A nanobody against a RelE/ParE family toxin from Methanomicrobia

The surface that the binder covers on this type II toxin-antitoxin system toxin joins a strand near the N-terminus to the helical stretch that follows it. It is rich in lysine and arginine, with some glutamates and aliphatic side chains among them. The binder is a nanobody of 125 residues, numbered sequentially along the chain rather than by an antibody scheme. Every structure here is predicted, and every binding outcome is inferred from those predictions, not measured.

The target sequence is: MNSFTIKIREPAEKRLRKFDKNIQKRFAIKIRKLKENPDIHGKPLRGSLHGYWELYFENKIRIMYSIDHNEKVVVIEAIRHKNEF

The starting nanobody is: QVQLVESGGGSVQAGGSLRLSCAASGKTFSLKNYGWFRQAPGKEREGVAALNIEGDIEYYADSVKGRFTVSLDNAKNTVYLQMNSLKPEDTALYYCAASSEEPFVLLYPESYTYWGQGTQVTVSA

Each step makes two mutations in the parent, the best design up to that point, and is judged against it.

The first step makes Gly55His in CDR2 and Glu110Ser in CDR3. The starting design has no reliable placement on the target, so neither old residue has assignable contacts. Introduced into this binder, the pair is a predicted improvement for binding, and the variant becomes the parent. His55 rests against target Arg32, while Ser110 finds no consistent partner. The imidazole may supply a packing surface that glycine lacks, although either mutation could be responsible.

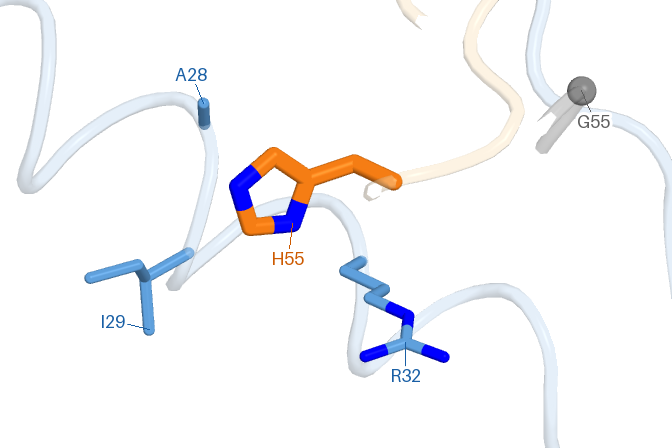
Gly55His near target Ala28, Ile29 and Arg32, with the old residue in gray, the new one in orange and the target's residues in blue. Dashes in these pictures mark polar contacts in a single prediction; the description keeps to bonds found in a majority of the models.

Val105Gln/Ser110Arg alters CDR3, where Val105 lies against target Glu13, Leu16 and Arg17 and Ser110 has no regular contact. In the presence of these mutations, predicted binding appears greatly diminished. The variant cannot be placed with confidence, perhaps because glutamine is too long for the space that valine fills.

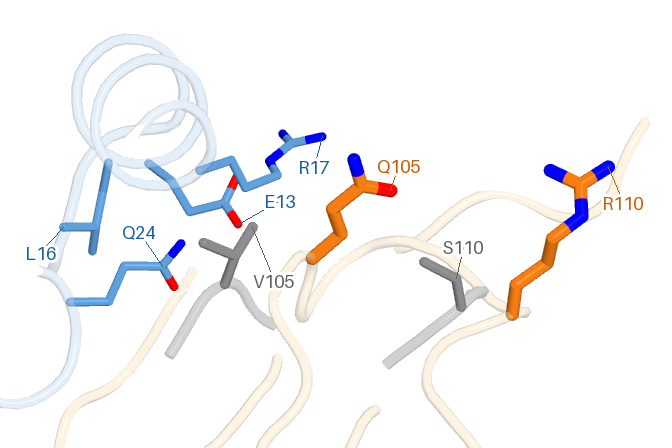
Val105Gln/Ser110Arg with target Glu13, Leu16, Arg17 and Gln24.

Asp56Gly/Tyr108Asp replaces a CDR2 aspartate that forms a salt bridge with target Lys35 and a CDR3 tyrosine that leans on target Arg17. On this prediction, the pair would make binding much weaker. No dependable pose remains, and the loss of either the charge pair or the ring could explain it.

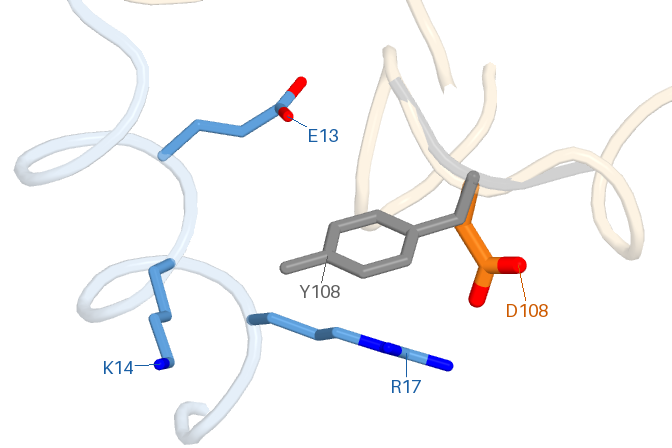
Tyr108Asp with target Glu13, Lys14 and Arg17.

Phe104Tyr/Val105Met changes neighbours in CDR3: Phe104 sits on target Gln24, Lys25 and Ala28, and Val105 on target Glu13, Leu16 and Arg17. Introduced together, they are a large setback for predicted binding. With the pose uncertain, crowding by the longer methionine is only a plausible explanation.

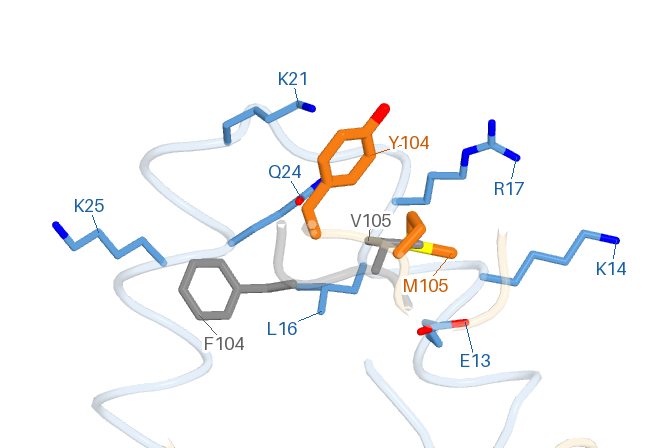
Phe104Tyr/Val105Met with target Glu13, Lys14, Leu16, Arg17, Lys21, Gln24 and Lys25.

Phe104Tyr/Tyr108Asp combines a change to the ring on target Gln24, Lys25 and Ala28 with one to the ring on target Arg17. In their presence, modelled binding appears diminished. The binder again has no settled position. Both variants carrying Asp108 fare badly, hinting that an opposite charge does not replace aromatic packing against this arginine.

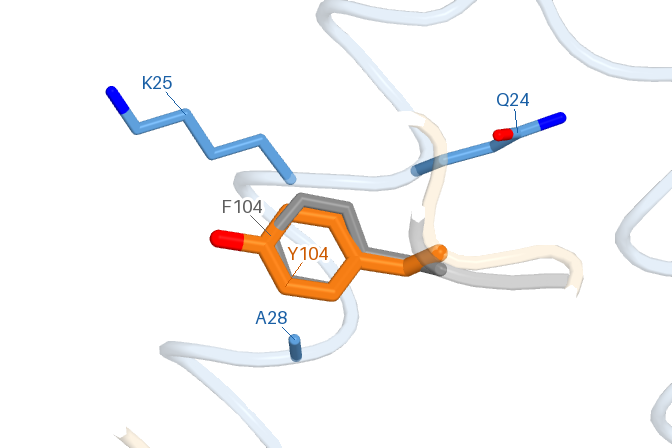
Phe104Tyr with target Gln24, Lys25 and Ala28.

Asp56Glu/Leu106Tyr lengthens the acid paired with target Lys35 and enlarges a CDR3 residue whose backbone hydrogen-bonds to target Glu13. On this prediction, binding would be far weaker. No trustworthy pose emerges. Charge and backbone groups are both preserved, so side-chain size or loop shape may be the difficulty.

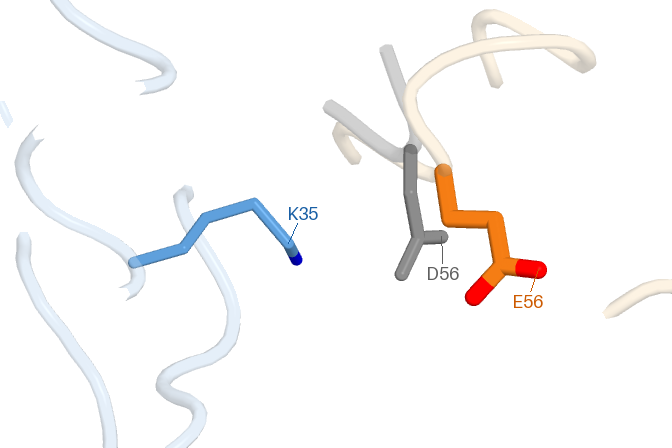
Asp56Glu with target Lys35.

Leu106Lys/Tyr108Trp alters the same backbone-bonded leucine and the tyrosine on target Arg17. Introduced into the parent, the pair is a major setback for computed binding. The complex is too uncertain to yield contacts. Lysine may be unwelcome on so basic a surface, or the indole too bulky.

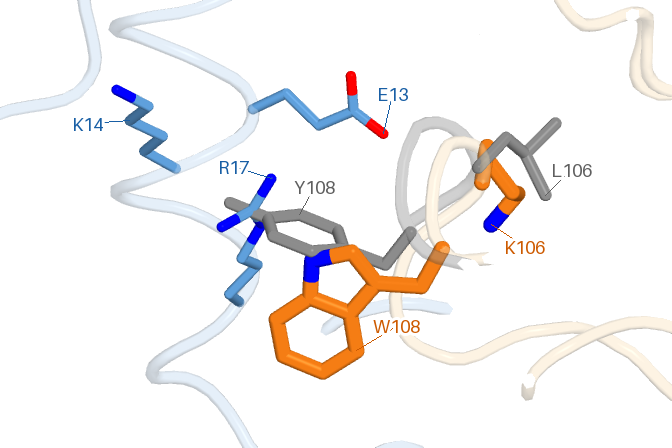
Leu106Lys/Tyr108Trp with target Glu13, Lys14 and Arg17.

Phe104Tyr/Val105Thr places a hydroxyl on both the ring against target Gln24, Lys25 and Ala28 and the branched residue against target Glu13, Leu16 and Arg17. In the presence of this pair, predicted binding appears greatly enhanced, and both mutations are carried forward. The packing persists, and Thr105 and Ser110 each gain a hydrogen bond to target Arg17. The variant differs from Phe104Tyr/Val105Met only at position 105, so threonine is clearly preferred to methionine there, probably because it keeps valine's shape while adding a polar group.

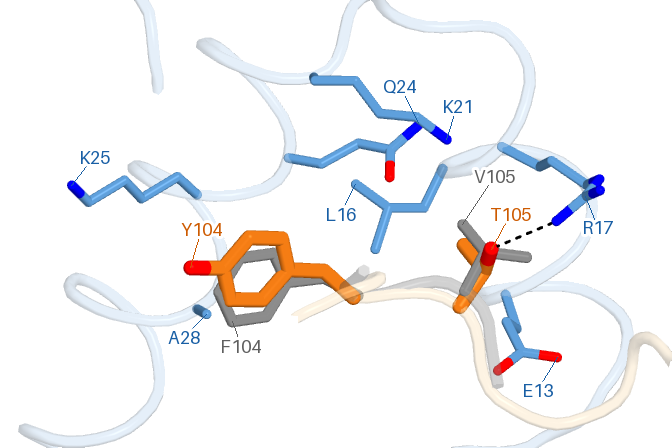
Phe104Tyr/Val105Thr with target Glu13, Leu16, Arg17, Lys21, Gln24, Lys25 and Ala28.

Asn52Glu/Pro103Ser changes one residue in CDR2 and one in CDR3, neither in steady contact with the target. On this prediction, the pair would make binding much stronger, and the variant becomes the new parent. Neither new residue acquires a lasting partner, so contacts do not explain the gain. Added negative charge near a basic target, or a CDR3 freed from proline's constraint, might contribute.

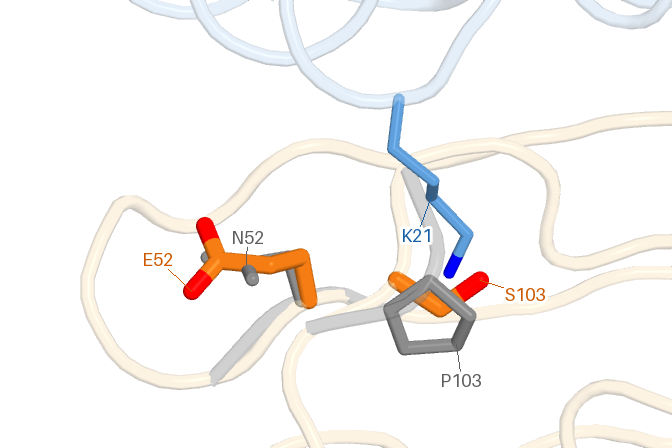
Asn52Glu/Pro103Ser with target Lys21.

Tyr59Thr/Leu107Phe involves a CDR2 tyrosine lying on target Ile8 and Glu13, and a CDR3 leucine that touches target Glu10 and Glu13 and bonds to the latter through its backbone. Introduced into this binder, the mutations are a severe setback for predicted binding. The pose becomes unreliable. Shrinking one residue and enlarging the other may spoil the fit around the glutamate they share.

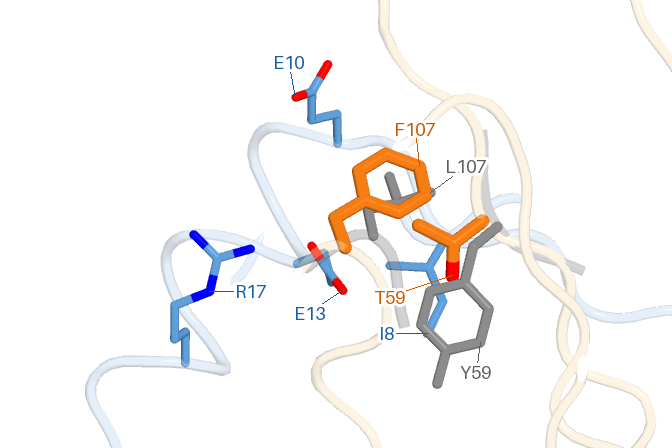
Tyr59Thr/Leu107Phe with target Ile8, Glu10, Glu13 and Arg17.

Tyr104His/Leu107Thr puts smaller residues in place of the ring on target Gln24, Lys25 and Ala28 and the leucine on target Glu10 and Glu13. In their presence, modelled binding appears essentially unaffected, and the parent is retained. His104 keeps Gln24 and Ala28 but not Lys25. Thr107 gives up Glu10, which binder Asp62 now packs against, and adds a hydrogen bond to Glu13. Elsewhere, binder Glu58, Thr105 and Ser110 lose contacts with target Lys7, Leu16 and Arg17, respectively. Gains and losses seem to balance.

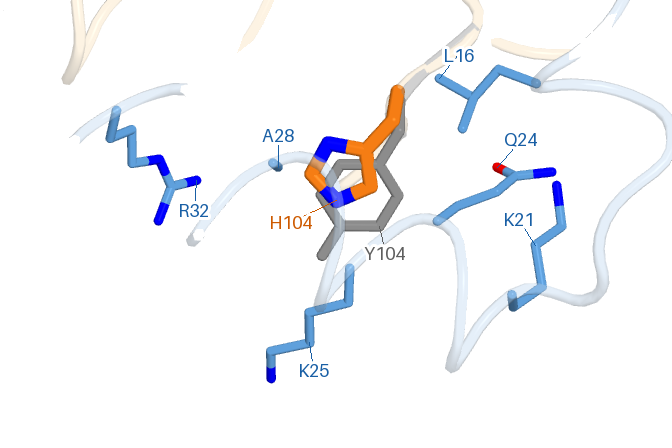
Tyr104His with target Leu16, Lys21, Gln24, Lys25, Ala28 and Arg32.

Tyr104Ser/Thr105Val removes the ring from target Gln24, Lys25 and Ala28 and restores valine against target Glu13, Leu16 and Arg17. On this prediction, binding would be far weaker. No convincing pose is found. Valine permitted one in an earlier parent, so suspicion falls on serine being too small, though the lost threonine hydroxyl may also count.

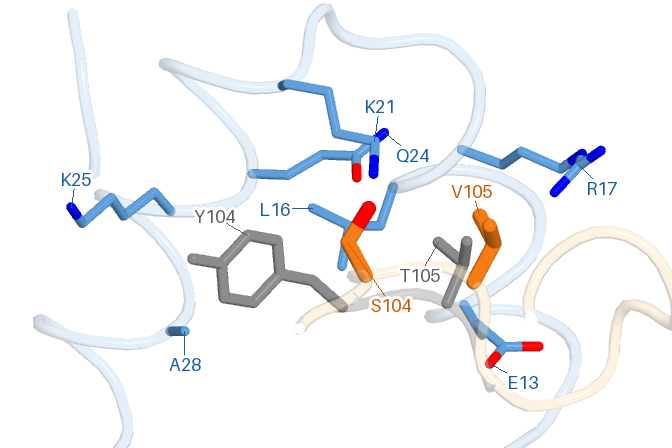
Tyr104Ser/Thr105Val with target Glu13, Leu16, Arg17, Lys21, Gln24, Lys25 and Ala28.

His55Phe/Ser110Lys replaces two hydrogen-bonding residues. His55 bonds to and packs against target Arg32, with a backbone bond to target Lys35, and Ser110 bonds to target Arg17. Introduced into this binder, the pair is a roughly neutral change for predicted binding, and is not kept. Phe55 retains the packing and the backbone bond, while Lys110 has no stable contact. Binder Leu107 gains a backbone bond to target Arg17, and Thr105, Leu106 and Tyr108 lose contacts with target Glu13. A ring at position 55 may therefore suffice without the side-chain hydrogen bond.

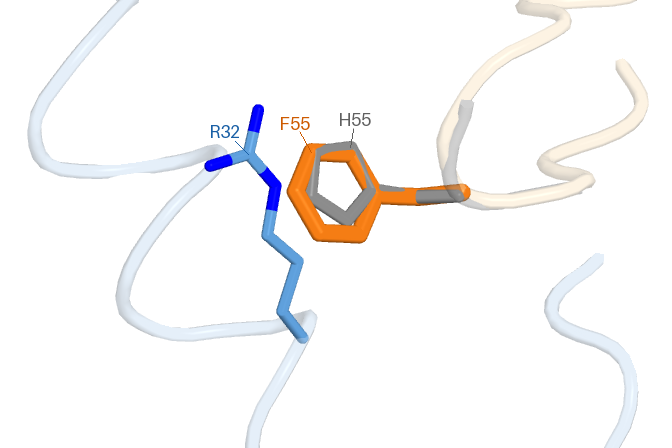
His55Phe with target Arg32.

Asp56Gly/Leu106Phe removes an aspartate that now only grazes target Thr5, Ile6 and Lys35, and alters the leucine whose backbone bonds to target Glu13. In the presence of the pair, computed binding appears sharply diminished. The binder's placement is again in doubt. Every replacement at either position has accompanied a large loss, possibly because these residues shape their loops, but none has been tested alone.

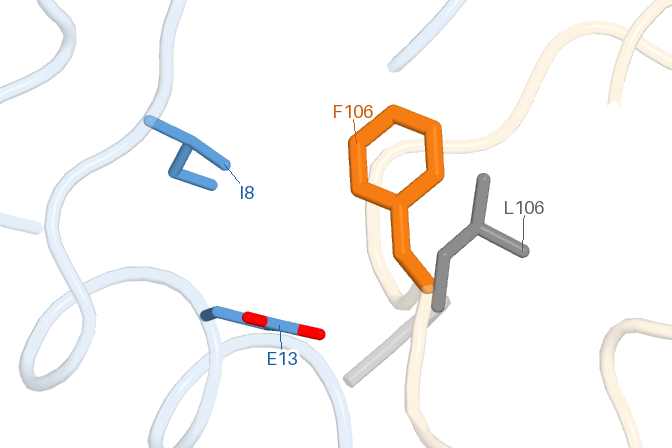
Leu106Phe with target Ile8 and Glu13.

Tyr104Arg/Thr105Ile substitutes the ring on target Gln24, Lys25 and Ala28 and the threonine on target Glu13, Leu16 and Arg17. On this prediction, the mutations would make binding much weaker. There is no credible pose to inspect. Arginine would bring positive charge beside Lys25, and isoleucine may overfill a site that accepts valine and threonine.

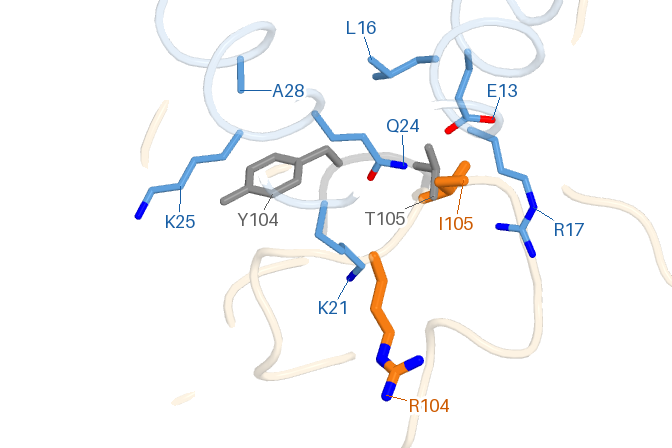
Tyr104Arg/Thr105Ile with target Glu13, Leu16, Arg17, Lys21, Gln24, Lys25 and Ala28.

His55Met/Tyr59Leu exchanges two CDR2 rings for aliphatic chains, where His55 engages target Arg32 and Lys35 and Tyr59 covers target Ile8 and Glu13. Introduced into this binder, they are a large setback for predicted binding. Met55 packs on target Ala28 and Arg32 without either of histidine's hydrogen bonds, and Leu59 keeps tyrosine's partners. Binder Asp56 and Glu102 gain salt bridges to target Lys35 and Lys25, respectively, while Ser110 loses its bond to target Arg17. The new charge pairs apparently do not compensate, and flat rings may simply fit better.

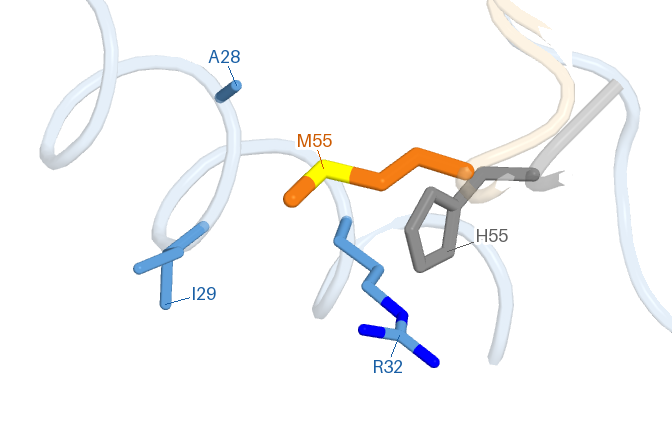
His55Met with target Ala28, Ile29 and Arg32.

The best design overall carries Asn52Glu/Gly55His/Pro103Ser/Phe104Tyr/Val105Thr/Glu110Ser. It has a confidently modelled interface and is predicted to bind far better than the start.

Its sequence is: QVQLVESGGGSVQAGGSLRLSCAASGKTFSLKNYGWFRQAPGKEREGVAALEIEHDIEYYADSVKGRFTVSLDNAKNTVYLQMNSLKPEDTALYYCAASSEESYTLLYPSSYTYWGQGTQVTVSA

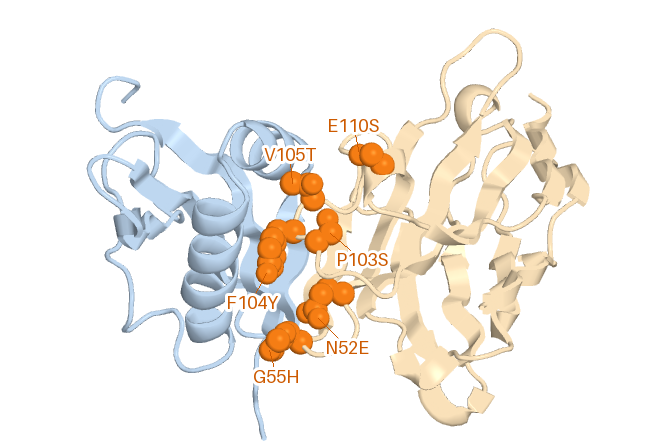
The final complex, with the target in pale blue, the binder in pale orange and side chains that differ from the start as orange spheres.

The predictions favor a binder that engages both strand and helices. Binder residues 57 to 60 run along the target strand, with Glu58 and Tyr60 making backbone-to-backbone hydrogen bonds across target Ile6, Ile8 and Glu10. Framework Asp62 and Lys65 form salt bridges with target Arg9 and Glu77, respectively, although Lys65 also lies near the like charge of Arg9. Of these positions only 59 was varied, and tyrosine is preferred to the alternatives tried.

On the helices, the predictions favor rings over the long side chains of the target: histidine or phenylalanine at binder position 55 against Arg32, tyrosine or histidine at 104 against Gln24 and Ala28, and tyrosine at 108 against Arg17. Target Glu13 and Arg17 gather most of the CDR3 contacts, and suit a small branched residue at 105, preferably threonine, with leucine at 106 and leucine or threonine at 107. Glu52 and Ser103 are worth keeping together despite their lack of steady contacts, whereas position 110 seems more tolerant. The predictions disfavor longer side chains at 105, serine or arginine at 104, phenylalanine at 107, aliphatic chains at 55 and 59 together, and replacement of Asp56, Leu106 or Tyr108, with the caveat that each of these was tested alongside another mutation.